Our target is a PilZ domain-containing protein from Pseudomonadota: MGIESRRQARRTVPGMMEVYDTITEEPVGYVGNVSVGGMLLIANRTLTDDALYQFRFALPDDMGDTLPLEVGAHVLWVDDASAPGQSWAGLRFLGLSPEVTRRLRWWTEQESQTP

We start from this 78-residue minibinder: SSLKEQVEAYAEEAKKSIEGAQALLSFLVKIIEEHPELRSLLRELAFEVHGGKPKSGITVEQLIELAEKLAKELEKRQ

Here is the predicted structure of the unmutated complex.
Amino acid sequence: MGIESRRQARRTVPGMMEVYDTITEEPVGYVGNVSVGGMLLIANRTLTDDALYQFRFALPDDMGDTLPLEVGAHVLWVDDASAPGQSWAGLRFLGLSPEVTRRLRWWTEQESQTP
Amino acid sequence: SSLKEQVEAYAEEAKKSIEGAQALLSFLVKIIEEHPELRSLLRELAFEVHGGKPKSGITVEQLIELAEKLAKELEKRQ
């Protein structure tokens, strides 16, 4: 029984959930998939391996409102070979508040459903 | 404590762990929100620690350097 392997649901995001760098206020890409503990970022620029970032993106809540959340992120790996002008980065979240954790858990445990 | 003293305290915690470094980064973001007049200063200092390149990602070492430079500037502005 592989129940422990399912403790952190990971949800693929099929739409354009845009990610902003909180410090520069510039868009940096889109969420590829996300879990409570981290995300795959599909970026339009190369992120720095092992660097820290503060990101903002928006998730729908259980009332149907799309609300922003901010996360600290540590870049665990970068893959620039995917396509010209595109870079993938695996991120671990850092310093999540209980509320941000709750919102990520709720979103990642839902079926992909509209609004 | 003064803003300078808070920055220095966060810098010391950043030297101890990655979690401390992230807390420092989060605190600097809050400084911009609460003191928008410091945004251009922080942007300039970030530019300096990145060797004159417009980058946003920051290593722990660069972040500590940024905080130390900020503390010096805050002392001047008492």

The site is a stretch of the target's strands and adjoining loops. The binder's second helix lies across it, meeting hydrophobic target residues such as I23, L52 and L94 along with the polar Q54, while a binder loop pairs with the backbone of target L52. Every structure and binding effect I describe is computed, not measured. Each mutant is compared with the parent, meaning the best design so far.

## L63M

We begin in the binder's fourth helix, where L63 just grazes target L52. The model's output for L63M is impaired binding, so we keep leucine. Methionine grazes the same residue, while elsewhere binder S56 loses its hydrogen bond to target D21. The cost may be indirect, since the local contacts don't explain it.

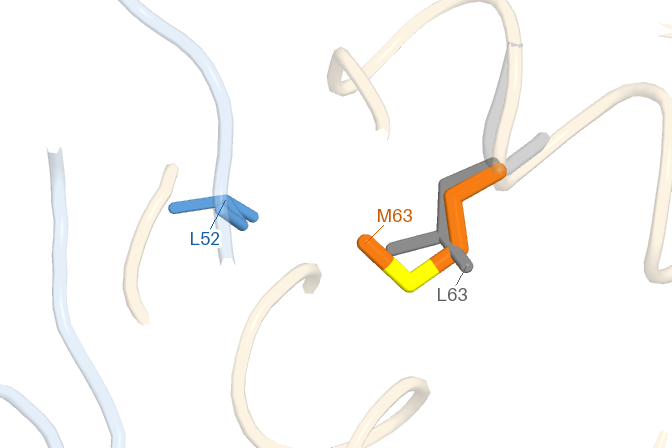
Here is L63M beside target L52, with the old side chain gray, the new one orange and the target's residues blue. The close-ups each come from a single predicted structure, whose polar contacts are dashed; a bond that most other predictions lack is treated as absent in the text.

## I18E

I18, in the binder's second helix, rests against target L52, H74 and L94. My read on I18E is a large predicted loss in affinity, and isoleucine stays. The mutant cannot be placed reliably on the target, so I have no new contacts to describe. Most likely, this largely hydrophobic patch cannot repay the cost of stripping water from a carboxylate.

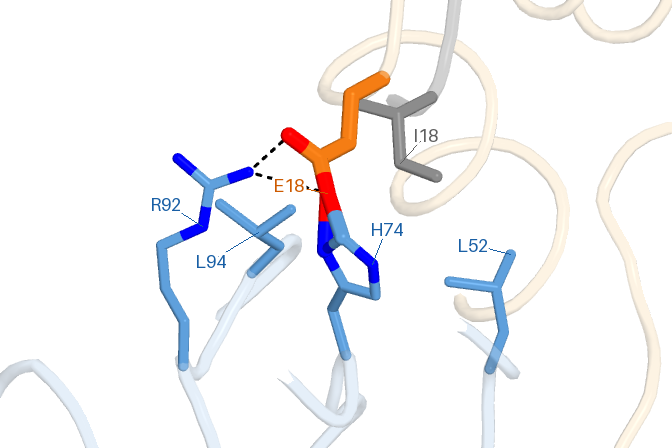
I18E is shown with target L52, H74, R92 and L94.

## V29S

Further along that helix, V29 leans on target I23. Upon V29S, the complex is predicted to form more readily, and this mutant becomes the parent.

The serine hydrogen-bonds to target T22, and the surrounding contacts shift. Binder Q22 gains a hydrogen bond to the backbone of target Y53, and binder I32 and R39 settle against target I23 and E25, respectively. Binder S26 and S56 give up their bonds to target Q54 and D21. A small polar side chain may both satisfy the target loop and let the helix sit better.

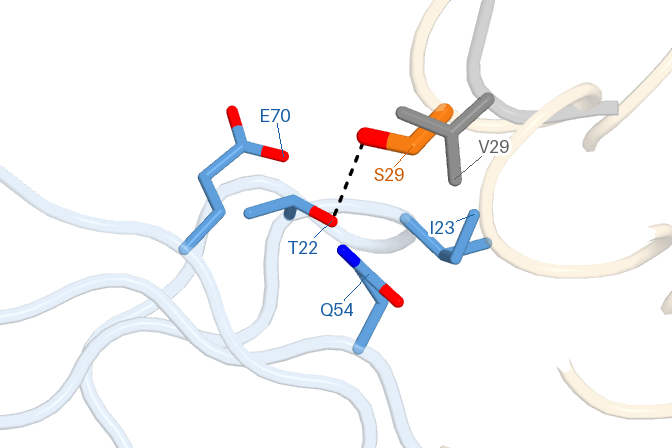
V29S appears among target T22, I23, Q54 and E70.

## E61K

E61, in the binder's fourth helix, makes no lasting contact with the target. Going by the prediction, my guess is that E61K weakens binding, so we leave it behind. Lysine finds no regular partner either. Reversing the charge could affect the binder's own helices or longer-range electrostatics, but the contacts offer no explanation.

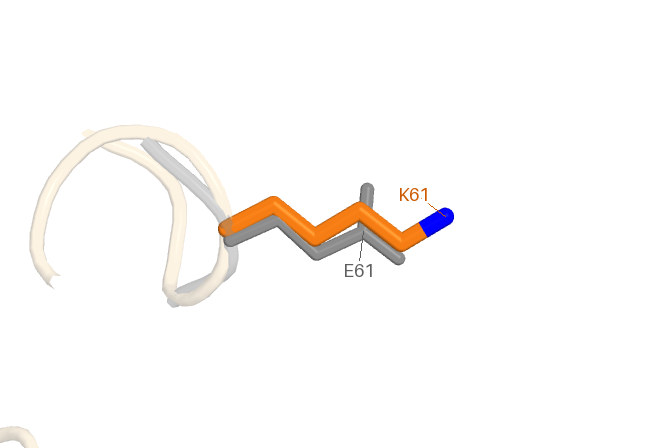
E61K is shown with no target residue near enough to draw.

## Q22M

Binder Q22, in the second helix, hydrogen-bonds to target Q54 and the Y53 backbone, and lies against G72 and L94. Introducing Q22M leaves predicted affinity about unchanged, and glutamine stays.

Methionine fits against target L52, G72, A73 and L94. Among other shifts, binder S29 switches its hydrogen bond from target T22 to Q54, and binder S26 and S56 recover their original bonds. Added nonpolar contact and these rearrangements plausibly offset the loss of glutamine's hydrogen bonds.

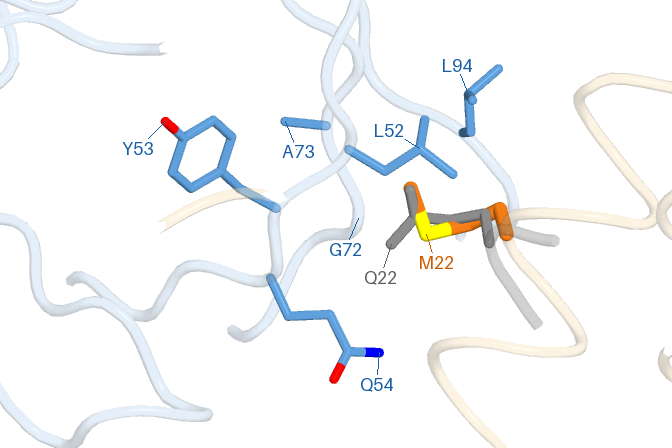
Q22M is surrounded by target L52, Y53, Q54, G72, A73 and L94.

## L28V

On the same helix, L28 only brushes target I23. For L28V, the model reports improved binding, and we carry valine forward alongside S29. Although shorter, valine makes fuller contact with target I23. I suspect that leucine's longer side chain fits awkwardly beside this target loop.

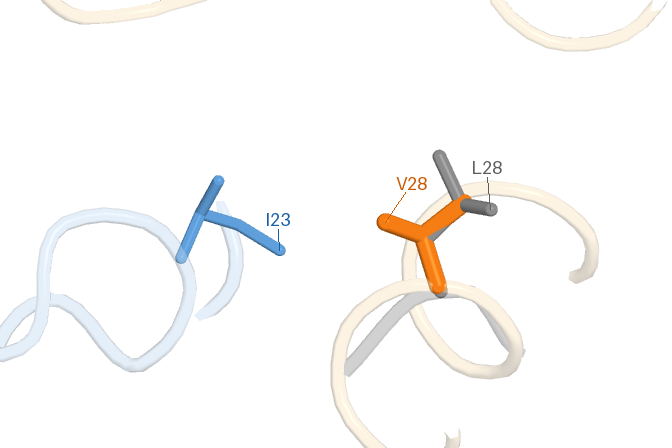
L28V sits next to target I23.

## I32H

One helical turn along, binder I32 also rests on target I23. I read I32H as a large loss in predicted affinity, so the parent stands. Histidine only skims target I23 and E25. Binder R39 loses a salt bridge to target E25, and binder S56 trades bonds with target T48 and Y53 for one with D21, though binder S26 regains target Q54. A polar ring seems a poor substitute for aliphatic packing here.

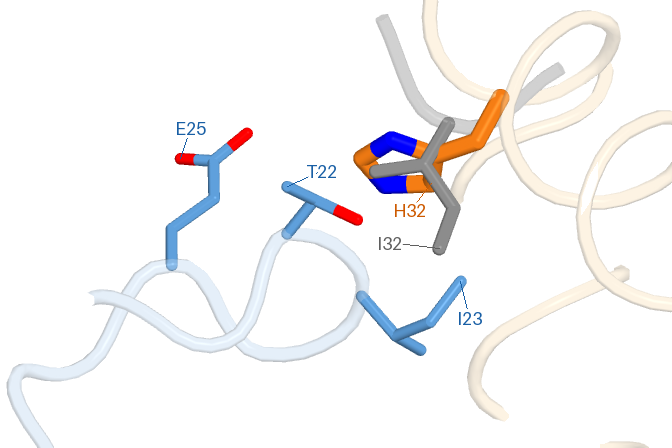
I32H is drawn with target T22, I23 and E25.

## E33Y

Next door, binder E33 sits near target E70, putting two negative charges close together. With E33Y, the modelled complex forms far less readily, and we retain glutamate. Tyrosine removes the apparent repulsion but makes no persistent contact of its own. The contacts don't account for so large a loss; perhaps glutamate matters within the binder itself.

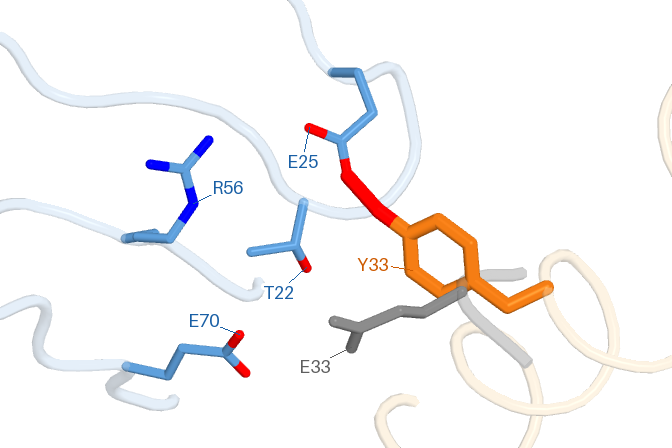
E33Y appears with target T22, E25, R56 and E70.

## I58F

Now we move to the binder loop, where I58 shares a backbone hydrogen bond with target L52. My expectation from the model is that I58F strengthens binding, and this mutant becomes the parent. Phenylalanine keeps that bond and reaches target I23, while binder R43 gains a salt bridge to target E25. Those contacts may help, or the loop may simply sit better without isoleucine's branch so close to the backbone.

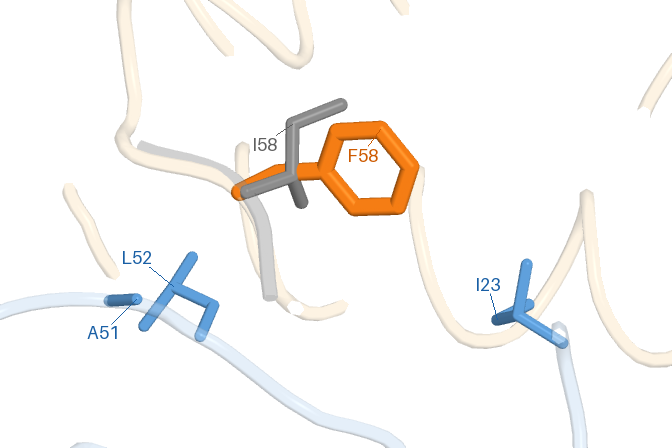
I58F is shown beside target I23, A51 and L52.

## S56D

In the same loop, S56 makes backbone hydrogen bonds with target T48 and Y53, plus a side-chain bond to Y53. Putting S56D into the binder leaves computed affinity much the same, so serine stays. Aspartate lies against target Y53, hydrogen-bonds to it and forms a salt bridge with target R45. It also approaches the negative target D21 and lacks those backbone bonds, so gains and costs probably cancel.

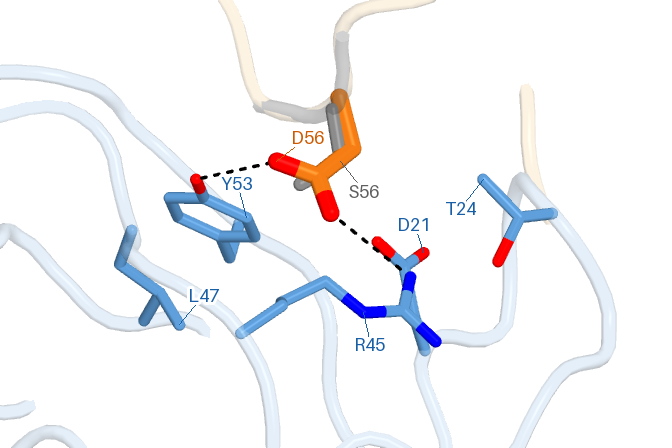
S56D sits among target D21, T24, R45, L47 and Y53.

## F58M

Binder F58 now touches target I23 and bonds to the L52 backbone. The model's output for F58M is essentially unaltered binding, and we keep phenylalanine. Methionine preserves the backbone bond but loses the contact with target I23, and binder S56 loses bonds to target T48 and Y53. That suggests the ring's contact is not the whole reason phenylalanine outperforms isoleucine.

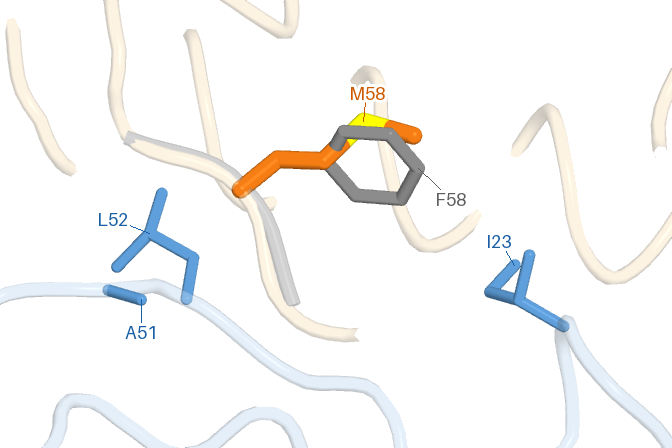
F58M is drawn with target I23, A51 and L52.

## S26N

Back on the second helix, binder S26 makes only glancing contact with target Q54. My read on S26N is probably no real difference in predicted affinity, and we don't adopt it. Asparagine lies against target Q54 and hydrogen-bonds to it, while binder K30 gains a salt bridge to target E70. Binder F58, meanwhile, slips off target I23. The new polar contacts may do little more than replace interactions with water.

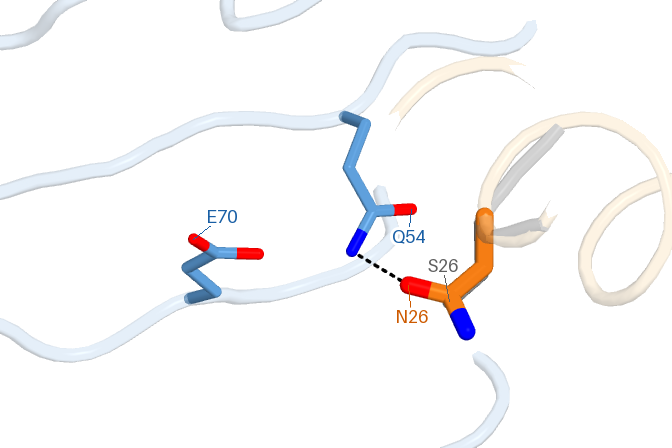
S26N appears beside target Q54 and E70.

## R43H

R43, in the binder's third helix, forms a salt bridge with target E25. Upon R43H, the complex is predicted to form about as readily, so arginine remains. Histidine hydrogen-bonds to target E25 and the I23 backbone, and binder L63 settles against target L52. It appears that other polar contacts can stand in for this salt bridge.

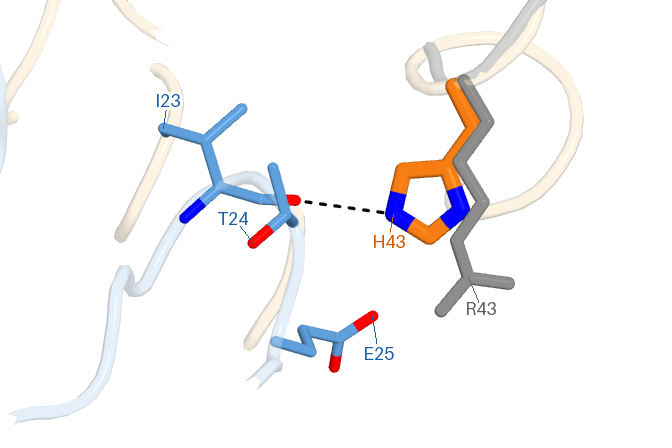
R43H is shown with target I23, T24 and E25.

## V28A

We return to binder V28, which nestles against target I23. My guess from the model is that V28A leaves binding about unchanged, and valine stays. Alanine scarcely reaches target I23. Elsewhere, binder R43 bonds to the target T24 backbone and binder L63 meets target L52, while binder S56 loses bonds to target T48 and Y53. Since alanine does about as well as valine, shedding leucine's bulk may matter more than the contact valine adds.

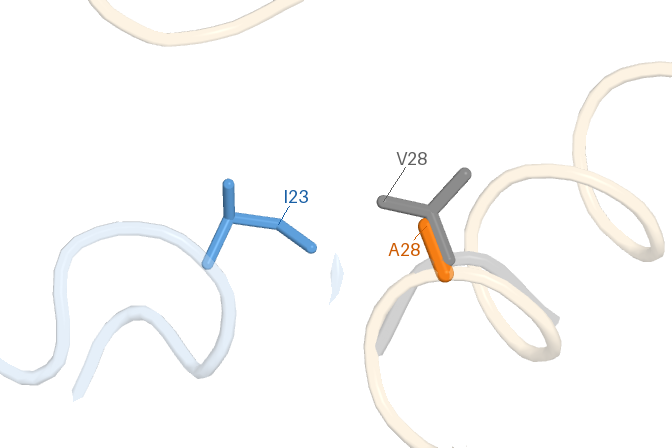
V28A sits beside target I23.

## Q22N

Binder Q22 bonds to target Q54 and the Y53 backbone while touching G72 and L94. Introducing Q22N makes little difference to predicted affinity, so we keep the parent. The shorter amide holds on to target Q54 and L94 but loses the other contacts, and binder F58 leaves target I23. With methionine also tolerated, the bond to the target Y53 backbone looks dispensable.

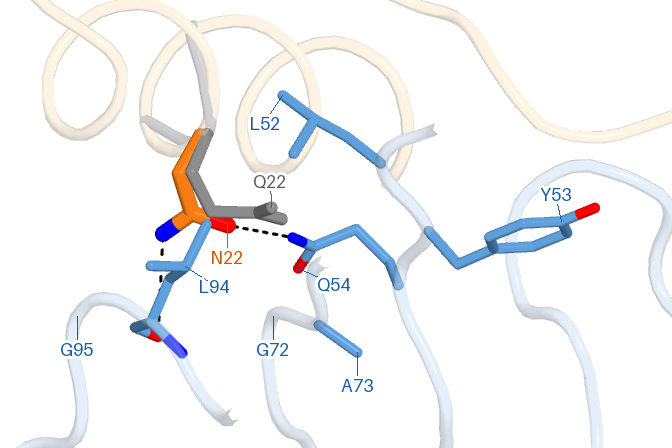
Q22N is drawn among target L52, Y53, Q54, G72, A73, L94 and G95.

## L63V

Binder L63 lies at the fringe of the interface, just brushing target L52. For L63V, the model reports about the same binding, and leucine stays. Valine has no regular target partner, while binder Q22, S29 and R43 gain hydrogen bonds to the target's A73 backbone, E70 and T24 backbone, respectively. Direct contact from this position seems to matter little, which leaves the earlier loss with methionine unexplained.

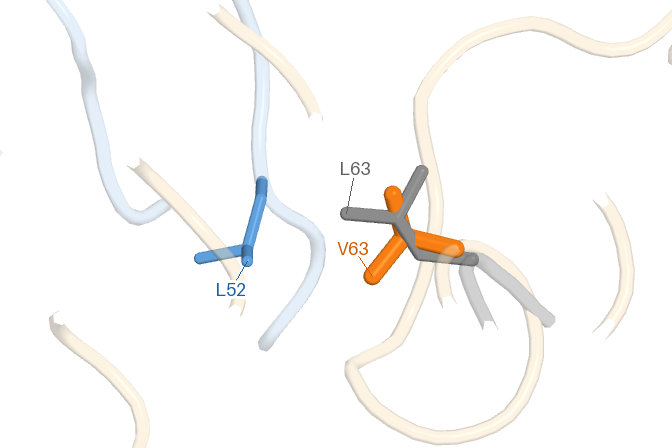
L63V appears with target L52.

## F58L

In the binder loop, F58 has its ring against target I23 and its backbone paired with target L52. I read F58L as no real change in computed affinity, so phenylalanine remains. Leucine keeps only the backbone bond, just as methionine does. All three side chains lack isoleucine's branch at the beta carbon, which may be what suits them to this loop.

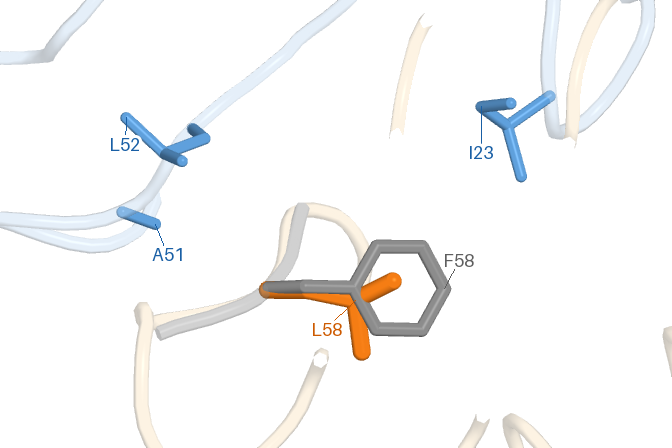
F58L is shown alongside target I23, A51 and L52.

## F58P

Take the same F58, with its contacts to target I23 and L52, and replace it with proline. With F58P, the complex is predicted to form far less readily, and the parent stands.

A backbone bond to target L52 survives, presumably through proline's carbonyl, but the contact with target I23 goes. Binder I32 and R43 both lose their hold on target E25, and binder S56 loses its backbone bond to target T48. Proline's constrained backbone probably reshapes the loop and disturbs how the neighboring helices sit.

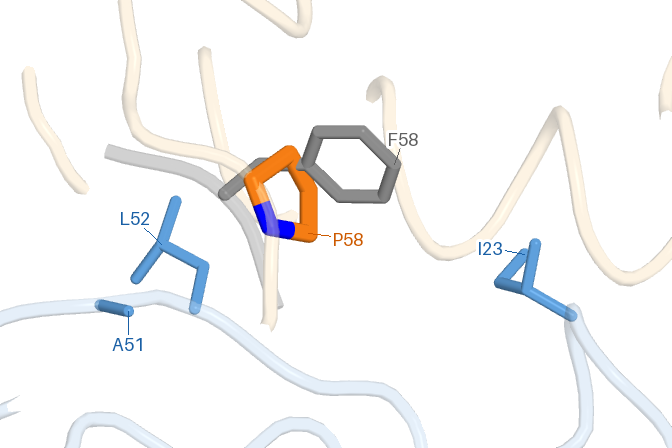
F58P is drawn beside target I23, A51 and L52.

## What this target wants

The best design carries V29S, L28V and I58F. Its interface is modelled with confidence, and it is predicted to bind far better than the starting design.

Here is its sequence: SSLKEQVEAYAEEAKKSIEGAQALLSFVSKIIEEHPELRSLLRELAFEVHGGKPKSGFTVEQLIELAEKLAKELEKRQ

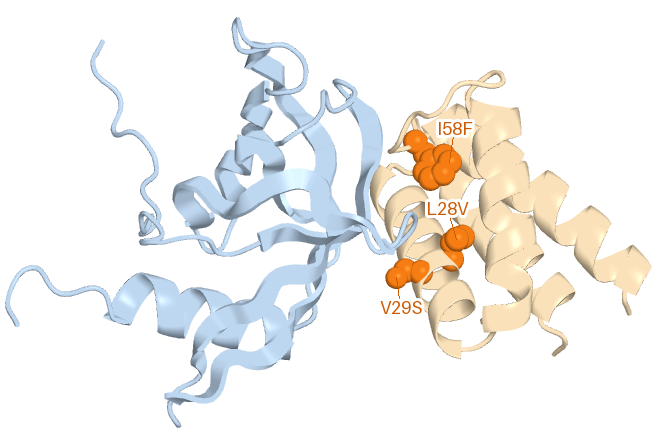
The whole complex has the target in pale blue and the binder in pale orange, with side chains that differ from the start as orange spheres.

The predictions favor a binder whose second helix presents a hydrophobic face. Binder I18 covers target L52, H74 and L94, and binder I32 meets target I23 and E25. Between them, binder L25 touches target I23, L52, Y53 and Q54, although no mutant tests it. Near the target loop, smaller side chains are favored: valine or alanine at binder position 28, and serine at 29, within reach of target T22. Binder position 22 accepts either an amide or methionine.

In the binder loop, the predictions favor backbone pairing with target L52, supported by phenylalanine, methionine or leucine at position 58. From the third helix, binder R39 and R43 give target E25 positively charged partners, though a hydrogen-bonding histidine serves about as well at 43.

They argue most strongly against glutamate at binder position 18, histidine at 32, tyrosine at 33 and proline at 58, and also disfavor lysine at 61 and methionine at 63. Extra polar contacts from binder positions 26 and 56 bring no predicted gain, so the priority is to preserve the hydrophobic face and give it room to fit.